User: The target is the mitochondrial phosphatidylglycerophosphatase GEP4 from Pentapetalae.

Target sequence: MWWKDLRATLSQRINVEGIGSSASVLVKDQHLALPHVLVPDVRYIDWGELQRRGFKGVVFDKDNTITVPYSLTIWDPLDASIERCKSVFGNDIAVFSNSAGLFEYDHDGSKASALEKAIGIKVIRHRVKKPAGTAEEIEKHFGCKSSQLVMVGDRPFTDIVYGNQNGFLTILTKPLSLAEEPFIVRQVRKLEMSLMNYWLKRGMKPISHNLLPDAMECVKDPPTL

Starting binder: METILPLEEDDKGYYILVRFNEDTGELKFYVYDEDGNLISSPPSERIYKLLAYVFEEASKYDR

Advisor: Every structure and every effect on binding here is computed by a predictive model, not measured.

User: What happens with F20->Y and A58->V in the binder?

Advisor: Predicted affinity falls sharply, and the model cannot place the binder reliably. In the starting design, F20 on the second strand rests against target S194, L195 and Y198, while A58 on the helix nestles against target I184, V185 and V188. An added hydroxyl or a branched side chain might crowd these largely nonpolar patches, but either could be responsible. The start remains the working design.

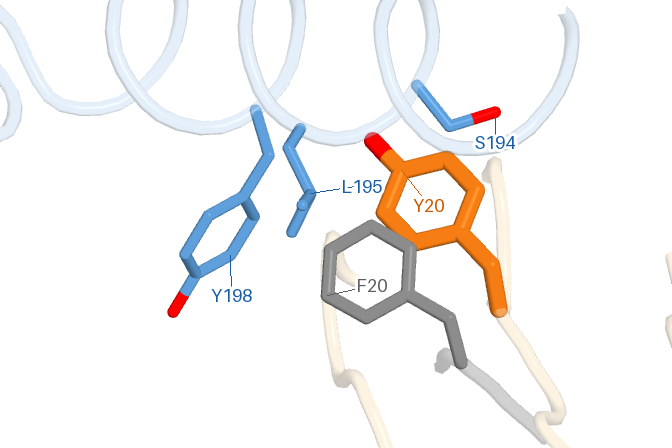
F20->Y beside target S194, L195 and Y198, with the old side chain gray, the new one orange and target residues blue. In every panel, a dashed line is a polar contact in that particular model; some don't hold up in repeat predictions, and the text doesn't count them.

User: How about R46->K and Y53->R, both on the helix?

Advisor: Predicted affinity rises greatly, and this becomes the working design. Position 46 only grazes the target, at W3 and R7 before and W2 after, and position 53 has no stable contact either way. The binder repositions: its Y48 gains packing on target A23 and S24, and its E22 a backbone hydrogen bond with target K201, while its S59 loses a bond to target K129. The replacements may act indirectly, since their own contacts explain little.

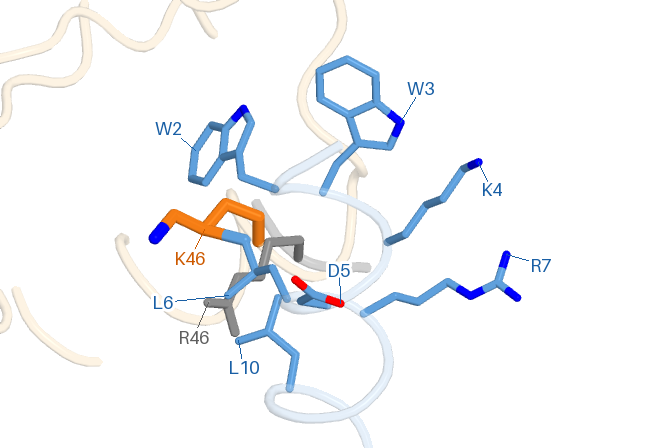
R46->K near target W2, W3 and R7.

User: And L51->N on the helix with K60->R in the tail?

Advisor: There is a large fall in predicted affinity, so neither is kept. Binder L51 packs against target L26, which the polar asparagine hardly reaches. R60 preserves the lysine's contacts with target Y105 and adds a salt bridge to target E17, but the binder shifts and loses packing on target F183 and S22. Giving up a hydrophobic contact plausibly costs more than the salt bridge returns, though the replacements are not separated.

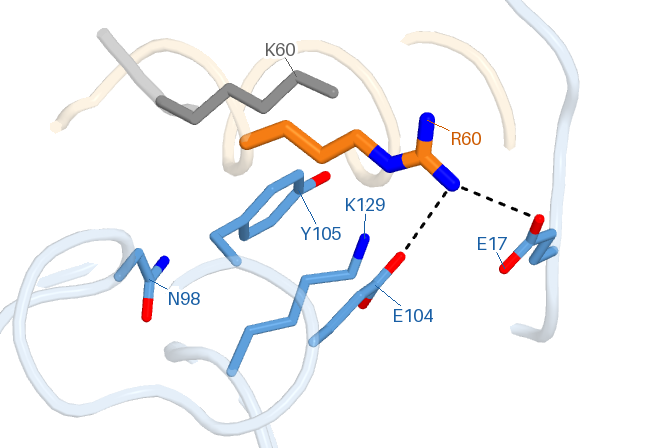
K60->R among target E17, Y105 and K129.

User: What do T3->I and Y30->L do?

Advisor: They raise predicted affinity and join the working design. On the binder's first strand, T3 hydrogen-bonds to target Q187, whereas I3 packs against Q187, K190 and L191. Isoleucine suits a strand and can cover both the leucine and the nonpolar stems of the other side chains. That may outweigh the lost bond, although position 30, on the third strand and without lasting target contact, could contribute through the fold.

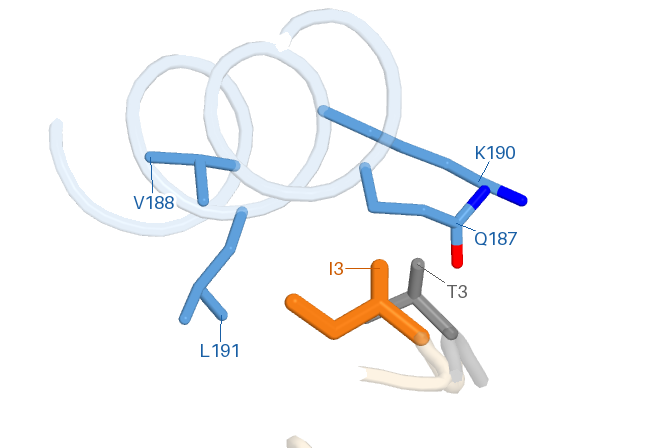
T3->I against target Q187, K190 and L191.

User: What about F20->L with Y48->R?

Advisor: Predicted affinity falls, and the working design stands. Binder L20 still meets target S194 and L195 but misses Y198, which phenylalanine reaches. On the helix, Y48 lies against target L10 in the working design, while R48 finds no steady partner. The binder also moves, and its E22 loses a hydrogen bond to target S194. Both replacements remove an aromatic ring from the interface, and either loss may matter.

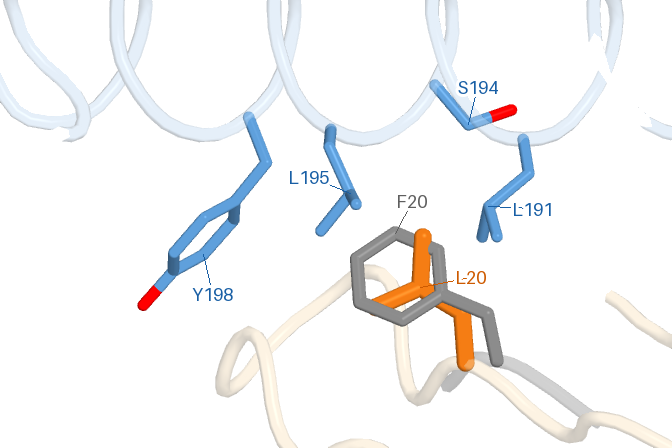
F20->L beside target L191, S194, L195 and Y198.

User: Suppose the loop before the helix gets P43->F and S44->N.

Advisor: Predicted affinity rises, so both are carried forward. Neither original residue holds a contact with the target, nor does N44, but binder F43 now packs on target V27. The binder settles differently, and its Y48 regains target S24. A ring covering the valine is a reasonable explanation, though a reshaped loop could also help.

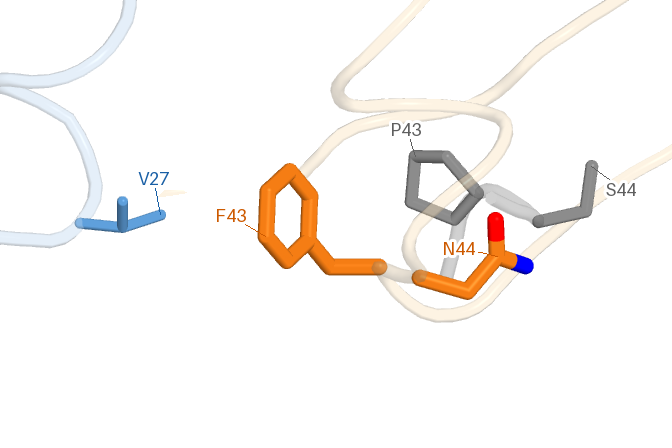
P43->F and S44->N near target V27, with the old binder overlaid on the new pose.

User: How does L27->I with Y48->H fare?

Advisor: It lowers predicted affinity and is set aside. Binder Y48 packs on target A23, S24 and V27 and hydrogen-bonds to the S24 backbone, while the shorter histidine merely brushes S24. On the third strand, L27 lightly touches target L26, L191 and L195, and I27 only L191. The pose changes too. Losing the tyrosine's reach seems the likelier cause, without being isolated.

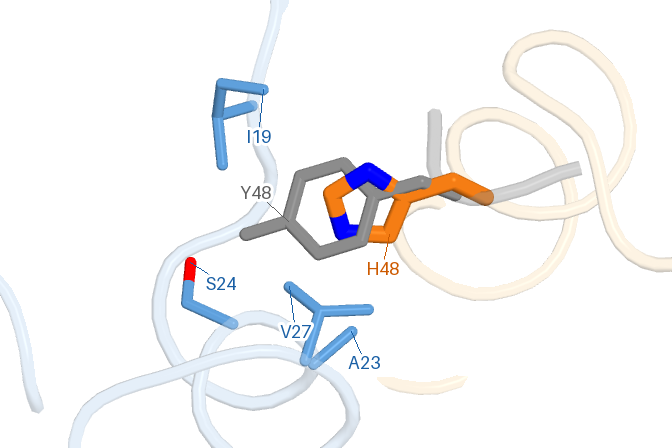
Y48->H near target A23, S24 and V27.

User: What comes of R19->F and K28->R?

Advisor: Predicted affinity is essentially unchanged, and neither is adopted. These binder positions, on the second and third strands, make no persistent target contact before or after, so the new ring has no target surface to cover.

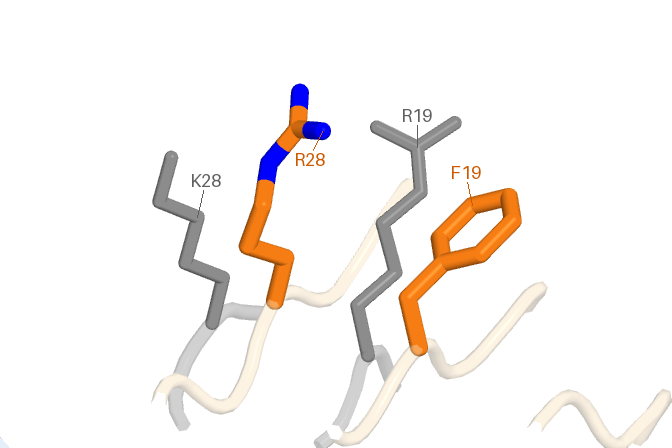
R19->F and K28->R, with no target residue close enough to draw.

User: And I4->T with G13->A?

Advisor: Predicted affinity holds steady, as does the working design. Binder position 4 bonds to target Q187 through its backbone, which threonine supplies just as isoleucine does. Position 13, on the second strand, stays out of contact. A salt bridge appears between binder E45 and target R13 without evident benefit.

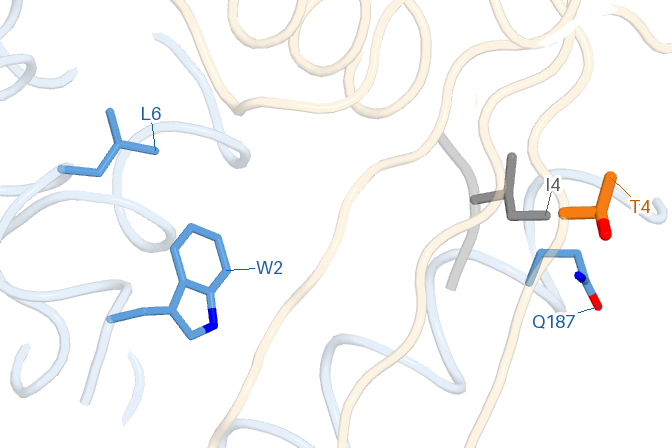
I4->T near target W2, L6 and Q187.

User: What follows from Y15->R and Y61->I?

Advisor: Little changes in predicted affinity, and the pair is not retained. In the binder's tail, Y61 packs on target D63, P69, Y70, E181, P182 and V185, and hydrogen-bonds to E181, R189 and, through its backbone, S99. I61 keeps the packing on D63, P69, Y70 and E181 but loses the rest. Position 15 on the second strand has no regular contact. Perhaps partial filling suffices, or new contacts compensate, such as binder D62 bonding to target S99.

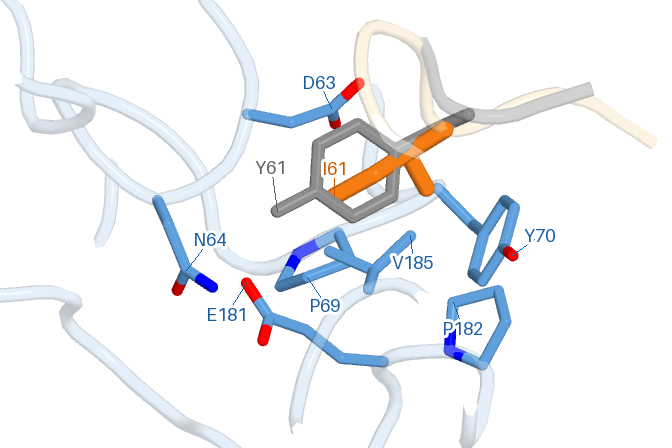
Y61->I among target D63, P69, Y70, E181, P182 and V185.

User: What if the binder's tip takes D62->Q and R63->Y?

Advisor: Predicted affinity stays about level, so the working design is unaltered. Binder D62 forms a salt bridge with target K111, whereas neutral Q62 only skims target Y70. Binder Y63 keeps the arginine's packing on Y70, adds target S99 and hydrogen-bonds to target K62 and D63. The loss and gains may cancel, or the tip may contribute little.

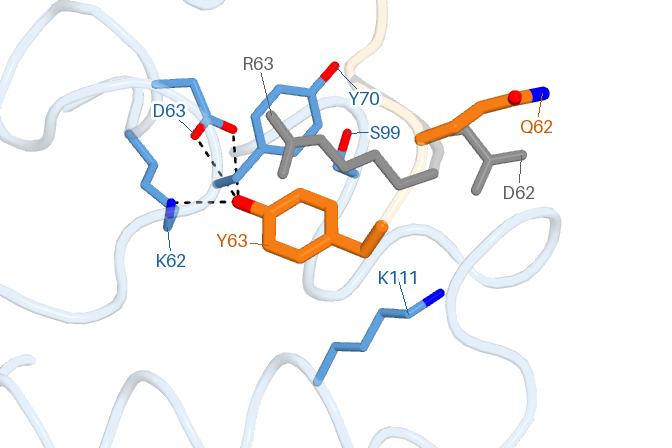
D62->Q and R63->Y near target K62, D63, Y70, S99 and K111, with the old binder overlaid on the new pose.

User: How about E8->A and G36->N?

Advisor: Predicted affinity falls steeply, and both are dropped. Binder E8, on the first strand, has no stable target contact, and A8 only grazes target W2 and W3. Loop position 36 remains uninvolved. Yet the pose changes: binder M1 leaves target K190, L191 and S194, and binder L5 moves onto K190 and L191. The first strand appears to slide along the target helix, for reasons the replaced residues' contacts do not reveal.

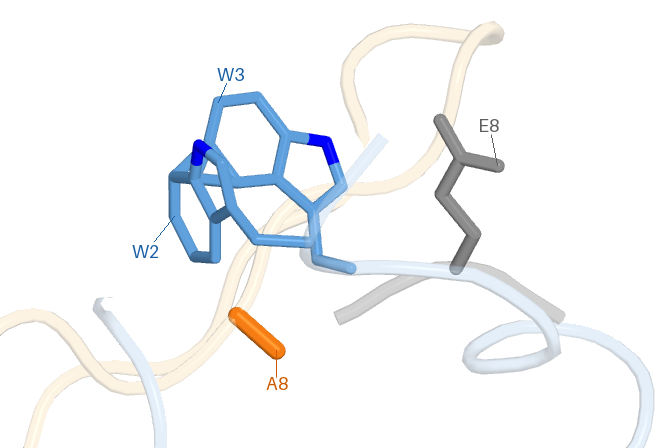
E8->A near target W2 and W3, with the old binder overlaid on the new pose.

User: And E8->K with R53->L?

Advisor: Predicted affinity is much the same, and neither is taken up. Neither binder position engages the target consistently, before or after, though binder L5 picks up target Q187. Since charge reversal at position 8 is tolerated here, losing the negative charge alone is unlikely to explain the previous variant's fall.

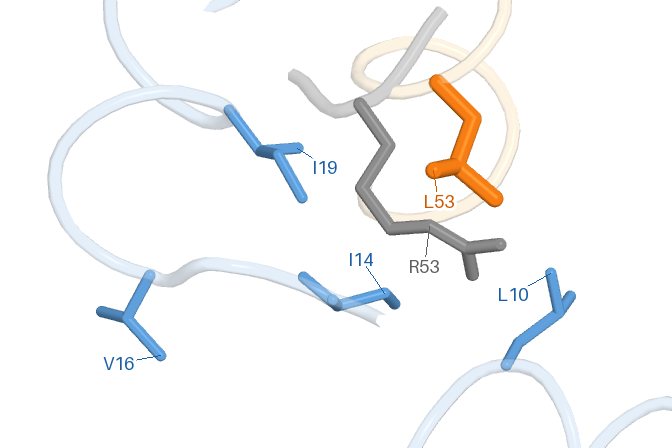
R53->L near target L10, I14, V16 and I19.

User: What is the effect of I3->P and Y61->F?

Advisor: A large fall in predicted affinity leaves the working design in place. Binder P3 keeps target Q187 but gives up K190 and L191, and binder M1 loses L191 and S194 as the pose shifts. F61 packs only on target Y70, P182 and V185, without the tyrosine's hydrogen bonds. The variant with I61 also lacks those bonds and holds level, so suspicion leans toward proline, which has no backbone NH and tends to distort strands.

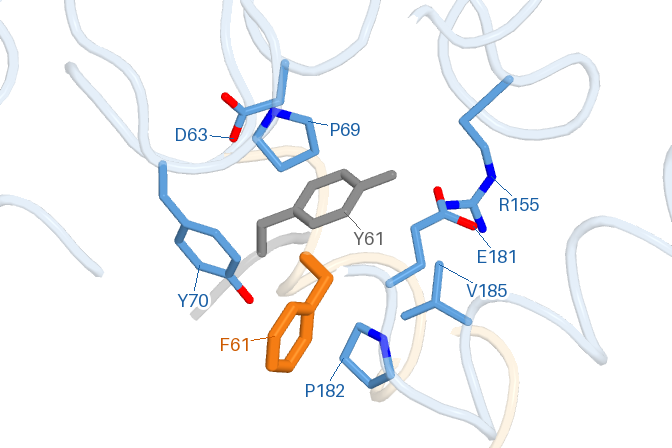
Y61->F among target Y70, E181, P182 and V185.

User: What about I4->L with K60->Q?

Advisor: Predicted affinity shows no real change, and the variant is not kept. Binder L4 maintains the backbone bond to target Q187, again suggesting latitude in that side chain. Binder K60 packs on target Y105, and Q60 adds packing on N98 and hydrogen bonds to Y105 and K129. Such polar contacts may do little more than replace bonds to water.

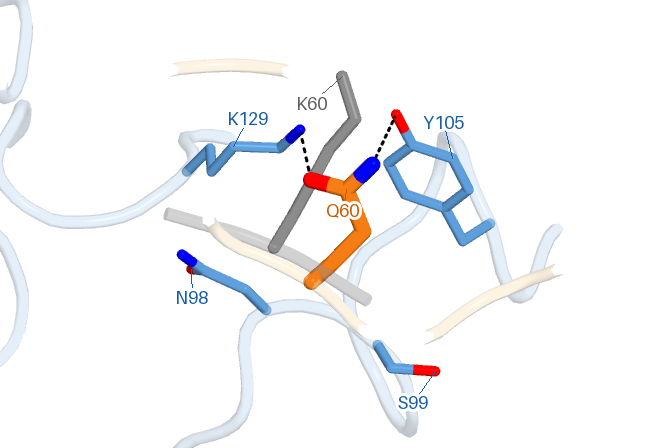
K60->Q among target N98, Y105 and K129.

User: How does G25->N with Y48->M turn out?

Advisor: Predicted affinity falls heavily, with no dependable placement of the binder, so both are discarded. Binder G25 starts the third strand, just touching target Y198, and may need glycine's small size or backbone freedom. Methionine at 48 cannot supply the ring or hydroxyl that tyrosine presents to target A23, S24 and V27. Every variant replacing Y48 fares worse, although each carries another replacement.

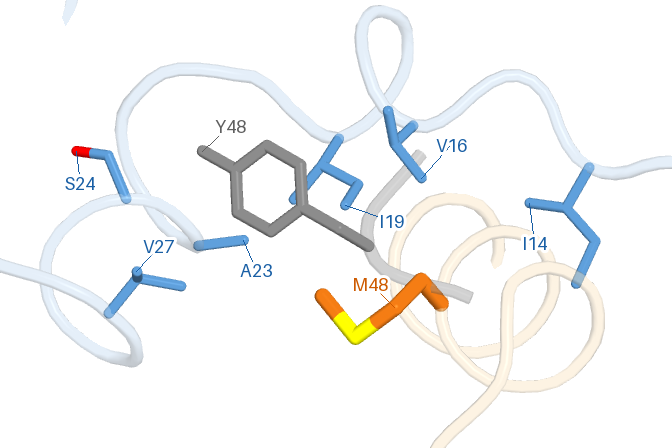
Y48->M near target A23, S24 and V27.

User: And L7->I with R53->H?

Advisor: Predicted affinity barely moves, and the working design stays. Neither position 7 on the binder's first strand nor 53 on its helix has a lasting target contact in either form. Histidine, like leucine, is tolerated at 53, which suggests arginine itself is not essential.

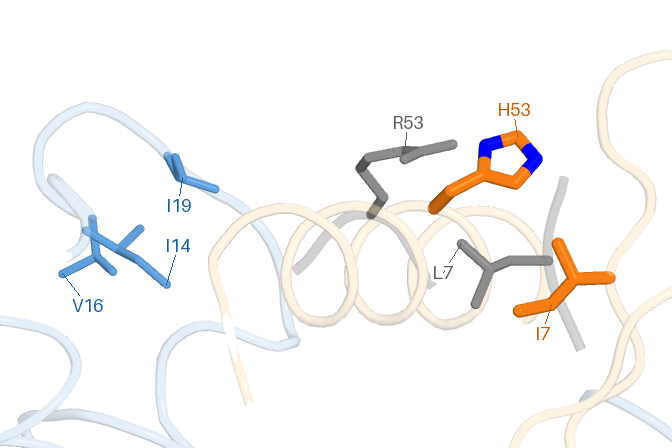
L7->I and R53->H, with target I14, V16 and I19.

User: Which design is best overall, and what does this target want?

Advisor: The best carries T3->I, Y30->L, P43->F, S44->N, R46->K and Y53->R, with a confidently modelled interface and far higher predicted affinity than the start.

Final binder: MEIILPLEEDDKGYYILVRFNEDTGELKFLVYDEDGNLISSPFNEKIYKLLARVFEEASKYDR

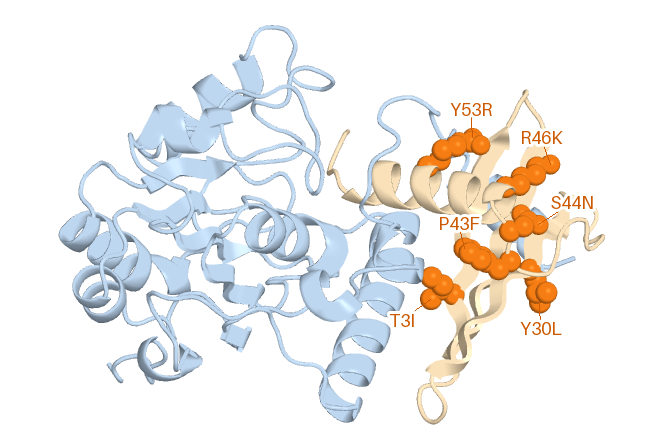
The final complex, with the target pale blue, the binder pale orange and side chains that differ from the start as orange spheres.

The predictions favor hydrophobic coverage of the target helix from F183 to Y198. Binder M1 and I3 lie by K190 and L191, F20 reaches L195 and Y198, and L5, P6, V54 and the small A58 gather around I184. On the target's S22 to V27 stretch, they favor binder aromatics: F43, F55, and Y48 with its hydrogen-bonding hydroxyl.

Binder Y61 fills a site around target Y70 and E181, though isoleucine appears acceptable. Position 4 seems to need mainly its backbone, and extra polar contacts from the tail bring no clear predicted gain.

Because replacements come in pairs, the cautions are inferences. The predictions argue against proline at binder position 3, more bulk at 25 or 58, a polar residue at 51, and replacing F20 or Y48. Positions with little target contact also deserve care, since changes there accompany both a large rise and a large fall in predicted affinity.